Scientist: We have a nanobody and its target, a DUF3846 domain-containing protein from Micrococcaceae.

The target sequence is: MQAAIIPADRTQPIRFEEITPDLETLQSLAGGDIQLVGLRPYSMNMYLNENGKLEALPANPRATVLCHWSEAIRADDFICGDAIILGPIDDDGEETGLRDVQVDWLRRFEAENSAPAATEQQ

The starting binder is: EVQLVESGGGLVQPGRSLTLSCAASGFTVDDYFMGWYRQAPGKQRELVAAIDLDLQKYLDSVKGRFTISRDNAKNSIYLQMNSLRPEDTALYYCAALATRYFGFTYWGQGTQVTVSS

Backbone model:
């Protein structure tokens, strides 16, 4: 199923990959034991390392923005480590993939402000 | 130590513009995720705009009206707010995420923006 990978490394783009969303795959992508954070306004779910702060993983600003806009965490909290985005859990309790509308939204989210203004300040 | 000082808030009529400023000390603004948050009475703080490296993000309700920018020489970030609406009324906060340390987010004291006829 379709997933998005949001690296904590701010210089790397959001990746879109076909995955099997079993525990081992999600743990490998997150780099450890996982937790789930719901992004309800966007009909998406985020998986991340549940010990990311304890392990001193770098902050993930893009994942933090998504969580703040979803009110999924307090505004004074933040996400650490790589994040994996899937669709919502279905009525049978099964994982679902991202739909094309969600992929398109995430692509616009990433590219929203690649305007000349940032290069003019350099 | 680390300090964020907001300024530029005020009372304005709908459709007018304001520029908010945030002067930072104790760190370099281009090294961290910086953002403007706002809190209306009875609501939670919400992220309005964020800047990280060369990337800028905006809350959907402010896209095309608000612009976040960074001036490294003044170690400051700004929020240009155009076409202000009554629903933009809030206490606006500058924030920095300190990625070197667990759980640290730095906040300014806030600057009030009131949009009223």
């Amino acid at each position: 199923m379709q997933a998005a990978i949001i690296p904590a490394d701010r210089t790397q783009p959001i990746r879109f990959e076909e995955i099997t969303p079993d525990l081992e795959t999600l743990q490998s992508l997150a780099g450890g034991d996982i937790q789930l954070v719901g992004l309800r306004p966007y009909s998406m779910n985020m998986y991340l390392n549940e010990n990311g702060k304890l392990e001193a993983l770098p902050a993930n600003p893009r994942a933090t923005v998504l969580c703040h806009w979803s009110e999924a965490i307090r505004a004074d909290d933040f996400i650490c480590g790589d994040a994996i985005i899937l669709g919502p859990i279905d009525d049978d309790g099964e994982e679902t993939g991202l739909r094309d509308v969600q992929v398109d939204w995430l692509r616009r989210f990433e590219a929203e402000n690649s305007a000349p203004a940032a290069t003019e300040q350099q | 130590e680390v300090q964020l000082v907001e300024s530029g808030g005020g009372l304005v009529q709908p459709g007018r513009s304001l520029t908010l400023s945030c002067a930072a000390s104790g760190f370099t603004v281009d090294d961290y995720f910086m953002g403007w948050y706002r809190q209306a009475p009875g609501k939670q703080r919400e992220l309005v705009a964020a800047i990280d490296l060369d990337l800028q993000k905006y809350l959907d309700s402010v896209k095309g009206r608000f612009t976040i920018s960074r001036d490294n020489a003044k170690n400051s970030i700004y929020l240009q707010m155009n076409s202000l609406r009554p629903e933009d009324t809030a206490l606006y906060y500058c924030a920095a995420l300190a990625t070197r340390y667990f759980g640290f987010t730095y906040w300014g004291q806030g600057t009030q923006v009131t949009v009223s006829s």

How does it sit?

Colleague: Every structure and binding effect here is computed, and none is measured. Numbering runs sequentially along each chain, without an antibody scheme. The binder's Phe33, Tyr37, Leu47 and Leu59 lie along the target helix from Pro61 to Trp69. Its CDR2 loop reaches target Arg10, Phe109 and Asn113, while its Leu97, Thr105 and Trp107 meet the target loop bearing Ala75, Asp76 and Phe78. Each step modifies the best design so far, the incumbent, and is compared with it.

Scientist: What happens with F33H, L59A and F102Y?

Colleague: Predicted affinity decreases sharply, and no reliable pose emerges. Binder Phe33 normally covers target Pro61, Thr64 and Val65, and Leu59 rests on target Trp69. A more polar ring and a shorter side chain may weaken that cover, but the three effects cannot be separated.

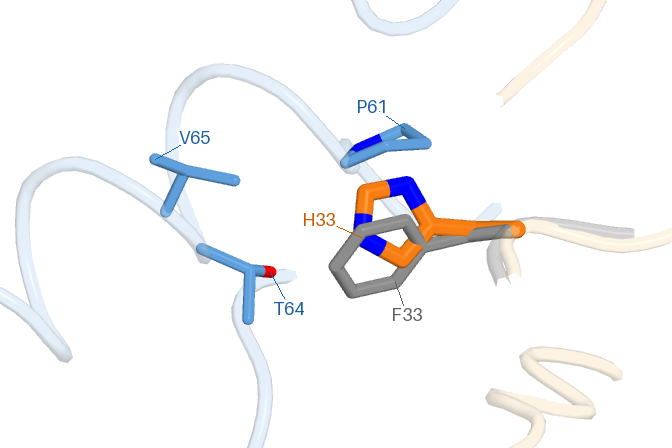
F33H, overlaid on the earlier pose near target Pro61, Thr64 and Val65, with the old side chain gray, the new one orange and target residues blue. Only one of the repeated predictions is pictured each time, with dashes for its possible hydrogen bonds; the discussion ignores those that don't recur across predictions.

Scientist: And K57F?

Colleague: Computed binding goes up a great deal, making this the incumbent. The lysine touches target Phe109 and hydrogen-bonds to the backbone there and at Glu110. Phenylalanine gives up those bonds but settles among target Pro61, Arg62, Val65, Trp69, Phe109 and Asn113. Burying a ring between these helices, against largely nonpolar surfaces, probably explains the gain.

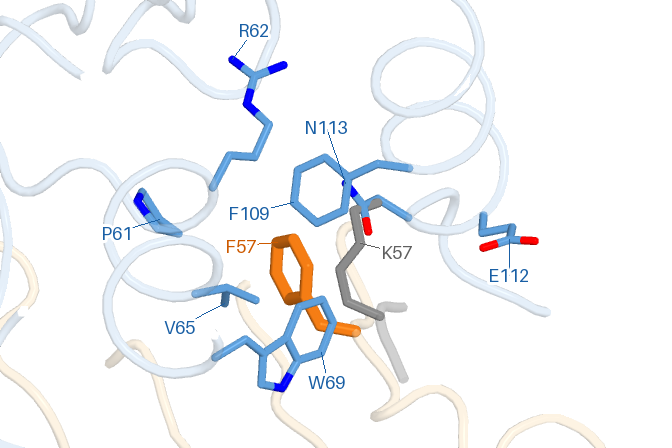
K57F among target Pro61, Arg62, Val65, Trp69, Phe109 and Asn113.

Scientist: What about D52H with D54L?

Colleague: Predicted binding is greatly reduced. Binder His52 still meets target Arg10 and Pro61, but Leu54 loses the aspartate's glancing contacts, and binder Leu55 leaves Arg10. Removing two negative charges near that arginine may be the cost.

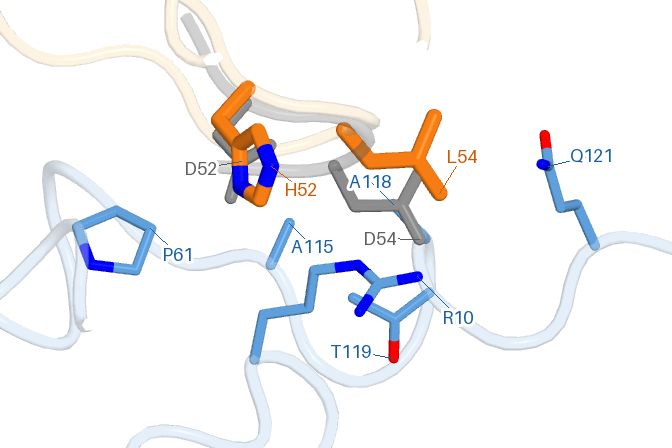
D52H and D54L with target Arg10, Pro61, Ala115 and Thr119.

Scientist: How do L53H, L55P and F57L fare?

Colleague: Computed binding goes down steeply, and the variant cannot be placed with confidence. In the incumbent, both replaced leucines touch target Arg10, and Phe57 fills its pocket. Proline could distort CDR2, and leucine may fit that pocket poorly.

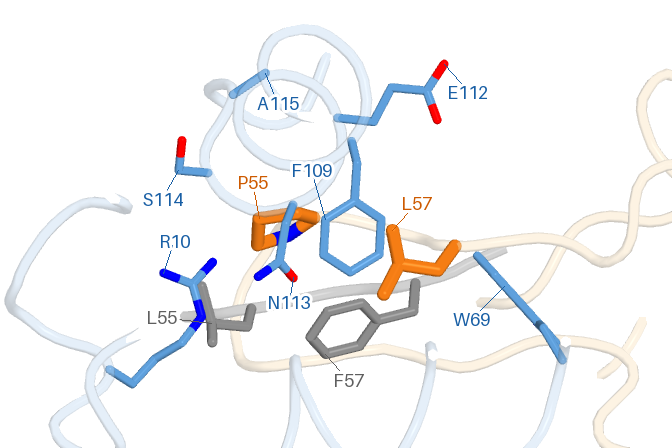
F57L and L55P near target Arg10, Trp69, Phe109 and Asn113.

Scientist: What does F102K do?

Colleague: Predicted binding is essentially unchanged, so the incumbent stays. Neither side chain holds a lasting target contact, which probably explains why such different chemistry is tolerated.

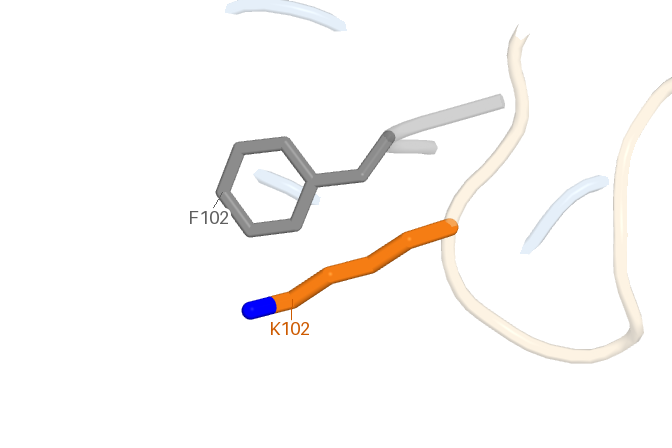
F102K, with the old binder overlaid on the new pose and no target residue near enough to draw.

Scientist: Suppose the step is L53G, F57L and R100K.

Colleague: There is a large decrease in predicted affinity. Of the ring's target partners, leucine keeps only Val65 and Phe109. Binder Gly53 loses target Arg10, Lys100 loses a faint touch on target Ala59, and the pose moves. Thinner CDR2 packing is a plausible cause.

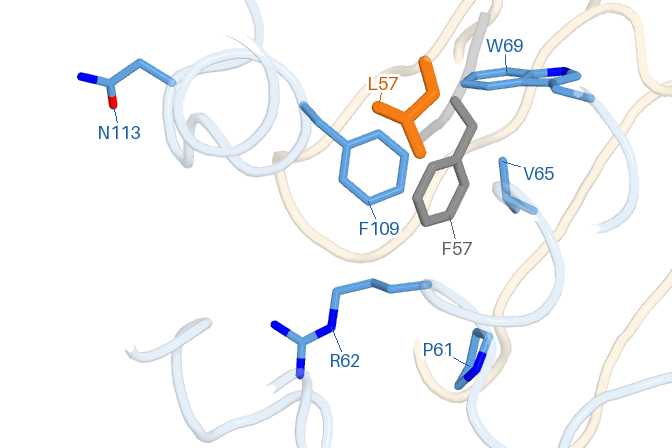
F57L amid target Pro61, Arg62, Val65, Trp69, Phe109 and Asn113.

Scientist: And R100N, G103F and T105Y, all in CDR3?

Colleague: Computed binding goes down. Unlike glycine, binder Phe103 spreads over target Ala56 through Ala59, Phe78 and Cys80. However, Tyr105 lacks threonine's hydrogen bond to the target's Asp76 backbone, and the binder shifts, losing some packing on target Thr64 and His68. The added surface apparently does not repay the losses.

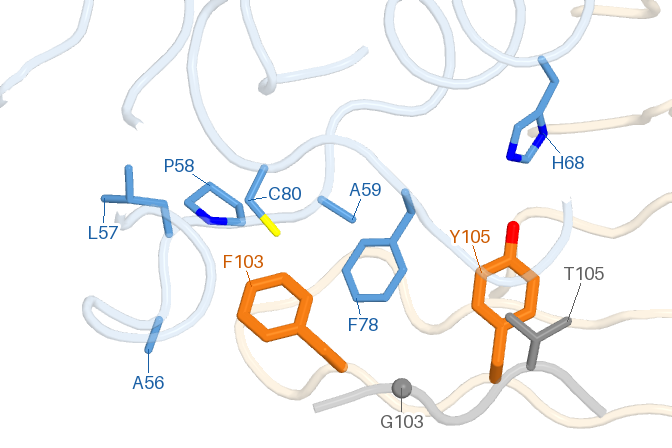
G103F and T105Y beside target Ala56 through Ala59, Phe78 and Cys80.

Scientist: What comes of F33M with L55Y?

Colleague: Predicted affinity decreases. Methionine retains target Pro61 but misses Thr64 and Val65. Tyrosine trades leucine's packing on target Arg10 and Asn113 for a hydrogen bond to the Arg10 backbone and contact with Ser114. Binder Leu47 also loses packing on target His68 and Trp69, suggesting a looser fit along the helix.

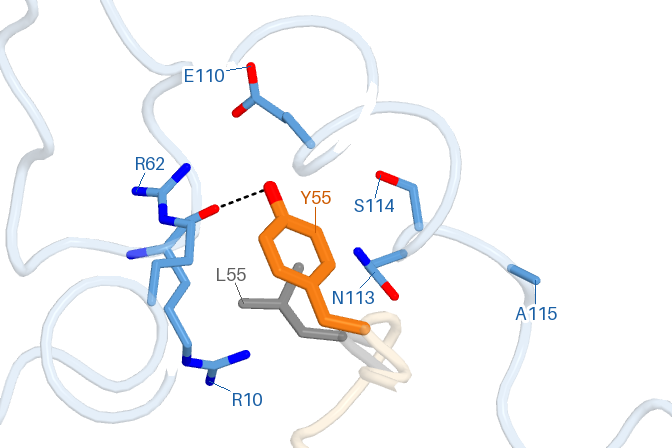
L55Y near target Arg10, Asn113 and Ser114.

Scientist: How about Q56K, A98D and Y101K?

Colleague: Computed binding stays about level, and none is carried forward. Binder position 56 keeps its hydrogen bond with target Asn113, which joins the two backbones and so needs no particular side chain. Asp98 only grazes target Phe78, where alanine rests against it, and position 101 remains unengaged.

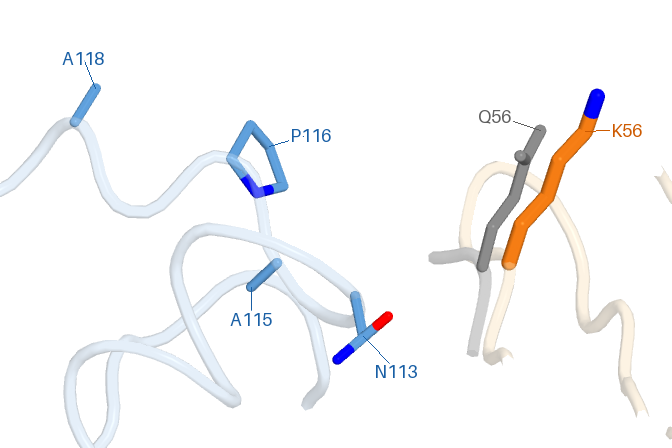
Q56K beside target Asn113, Ala115 and Pro116.

Scientist: And R100T alone?

Colleague: Predicted binding is reduced. The arginine merely brushes target Ala59, and the threonine brushes target Phe78. These contacts do not explain the loss.

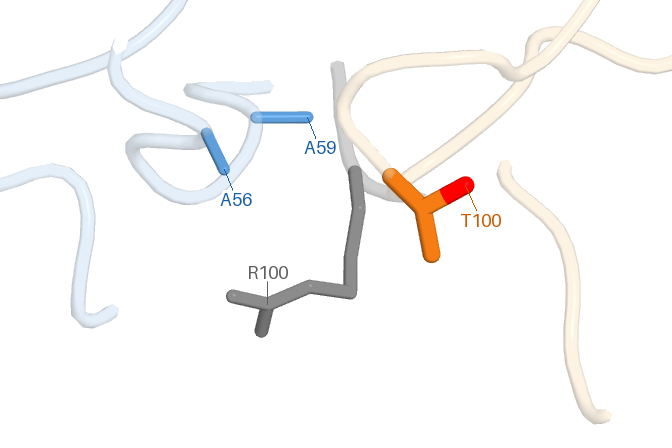
R100T with target Ala56 and Ala59.

Scientist: What follows from F33S, Y101K and G103L?

Colleague: Predicted affinity decreases greatly, leaving no dependable pose. Serine is small and polar, so it probably cannot replace the ring over target Pro61, Thor64 and Val65. Y101K is tolerated in an earlier combination, but added bulk at binder position 103 could contribute.

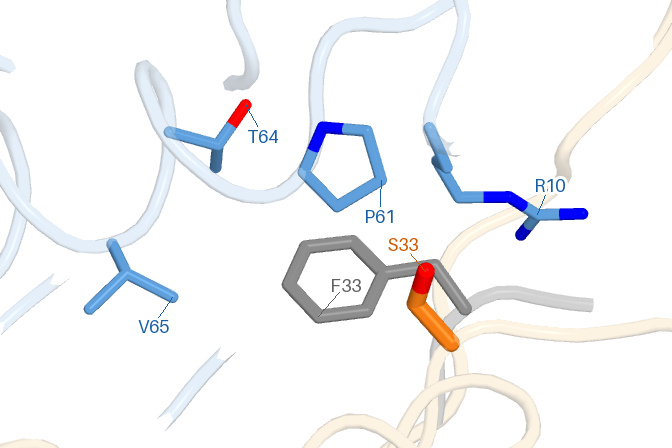
F33S near target Pro61, Thor64 and Val65.

Scientist: What about F33L with T105L?

Colleague: This pair reduces predicted binding. Binder Leu33 reaches only target Pro61, while Leu105 touches target Asp76 but has no hydroxyl to bond with its backbone. The pose shifts, and new hydrogen bonds from the binder's CDR1 backbone to target Arg10 seem insufficient compensation.

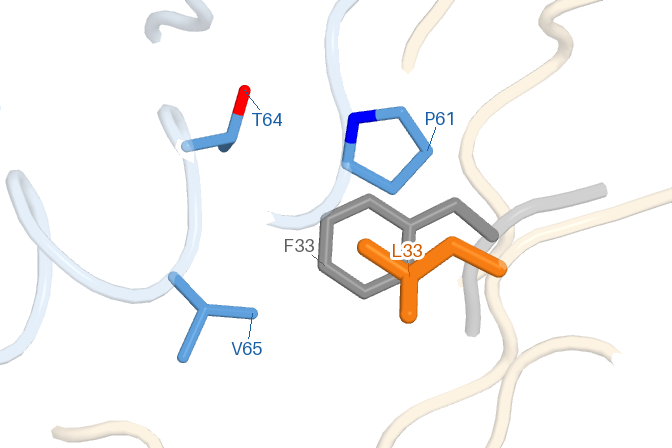
F33L with target Pro61, Thor64 and Val65.

Scientist: Take L55F, F57L and T99Y.

Colleague: Computed binding goes far down, with a pose too uncertain to interpret. The step removes the binder's ring at 57 while enlarging side chains beside target Arg10 and Ala59. Lost packing or crowding could be responsible.

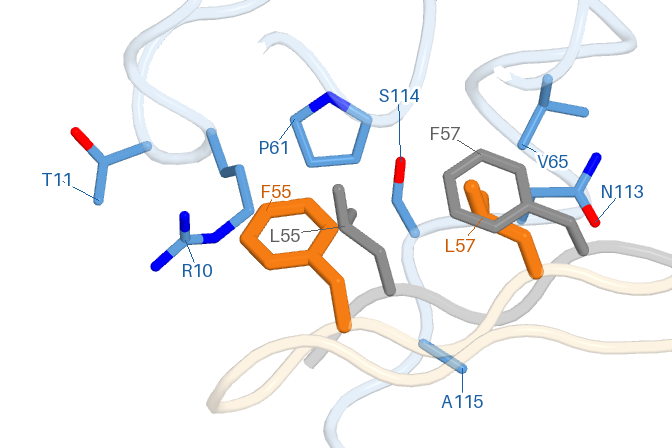
F57L and L55F near target Arg10, Pro61, Val65 and Asn113.

Scientist: And F57R with A98W?

Colleague: Predicted binding is much reduced. Binder Arg57 forms a salt bridge with target Glu110, but abandons Pro61, Val65 and Trp69 and approaches the target's positive Arg62. Trp98 loses alanine's contact with target Phe78, and the binder moves. Repulsion and lost nonpolar packing probably outweigh the bridge.

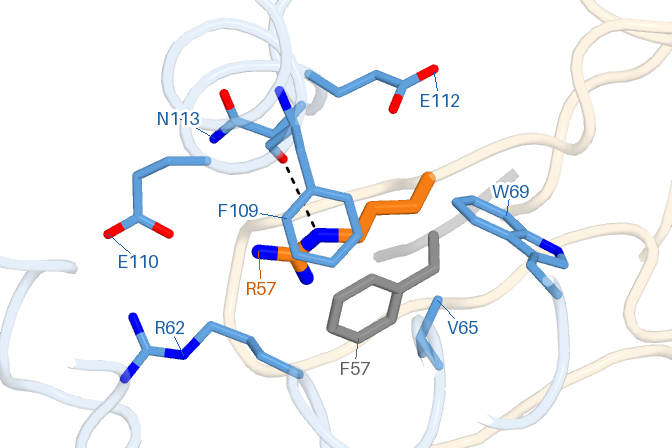
F57R among target Arg62, Val65, Trp69, Phe109 and Glu110.

Scientist: How do L55M and L59Y fare?

Colleague: Predicted affinity increases, and both join the incumbent. Binder Met55 keeps leucine's contacts with target Arg10 and Asn113 and adds Pro61 and Arg62, perhaps because its unbranched chain reaches farther. Tyr59, like leucine, lies against target Trp69, now pairing two aromatic side chains. Either substitution, or both, could supply the gain.

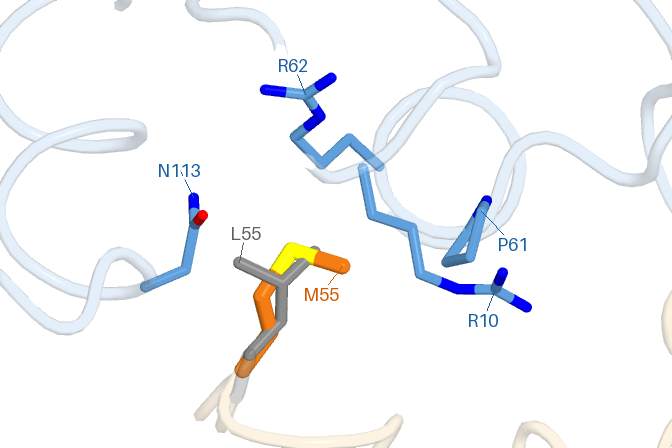
L55M with target Arg10, Pro61, Arg62 and Asn113.

Scientist: What happens with Q56T, Y101G and F102K?

Colleague: Predicted binding is improved, so all three are kept. Where glutamine skims target Glu112 and Asn113, threonine hydrogen-bonds to the target's Ala115 backbone. The CDR3 substitutions give up contact with target Ala56 and a faint touch on Lys53. As the pose adjusts, binder Asp54 takes over from Asp52 in the salt bridge with target Arg10, and binder Asn72 bonds to target Glu120. The benefit may lie in this whole rearrangement.

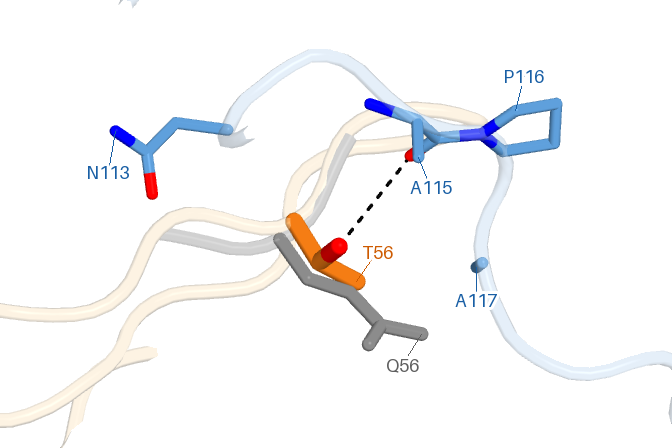
Q56T beside target Asn113, Ala115 and Pro116.

Scientist: And L53D, D54W and M55I?

Colleague: Computed binding goes down sharply. Binder Asp53 loses leucine's packing on target Arg10, Trp54 touches that arginine without a salt bridge, and Ile55 no longer reaches target Pro61 or Arg62. Binder Asp52 regains its bridge, which suggests that charge pairing alone cannot make up for the altered packing.

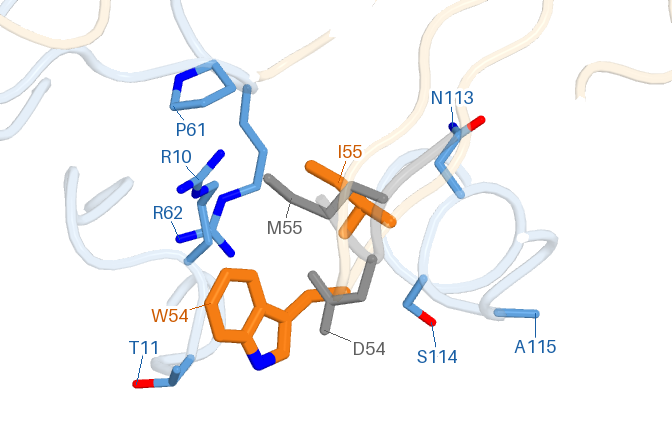
M55I and D54W near target Arg10, Thr11, Pro61 and Arg62.

Scientist: What does L97K do?

Colleague: It greatly decreases predicted affinity. Leucine lies against target Phe78, whereas lysine instead hydrogen-bonds to the target's Ala75 backbone, and binder Thr99 also loses Phe78. As a lone substitution, it is good evidence that this spot favors nonpolar packing.

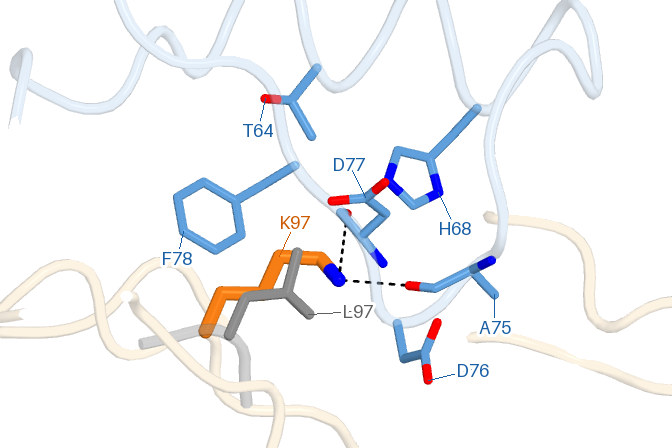
L97K with target Ala75, Asp76 and Phe78.

Scientist: Which design is best overall?

Colleague: The one carrying L55M, Q56T, K57F, L59Y, Y101G and F102K. Its predicted binding is far better than the starting design's, and its interface is modelled with confidence.

Its sequence is: EVQLVESGGGLVQPGRSLTLSCAASGFTVDDYFMGWYRQAPGKQRELVAAIDLDMTFYYDSVKGRFTISRDNAKNSIYLQMNSLRPEDTALYYCAALATRGKGFTYWGQGTQVTVSS

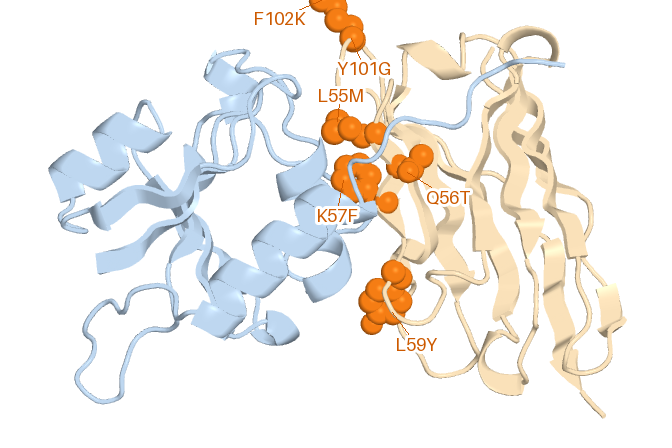
The whole final complex, with the target pale blue, the binder pale orange and side chains that differ from the start as orange spheres.

Scientist: So what does this target want from a binder?

Colleague: The predictions favor phenylalanine at binder position 57, between the target helices, and a nonpolar residue such as leucine at 97, against target Phe78. Single substitutions support both. Combined steps suggest keeping phenylalanine at 33 over target Pro61 and Val65, flexible methionine at 55, tyrosine at 59, and threonines at 56 and 105 to bond with the target backbone. Target Arg10 appears best served by binder Leu53 and a nearby aspartate. The binder's Tyr37, Leu47 and Trp107 also carry the interface, though no step varies them.

The predictions disfavor positive charge at 57 or 97, smaller side chains at 33 or 57, and removing both CDR2 aspartates. Binder positions 101 and 102 look permissive, but sparse contact does not guarantee freedom, since Arg100 hardly meets the target and is still favored over threonine.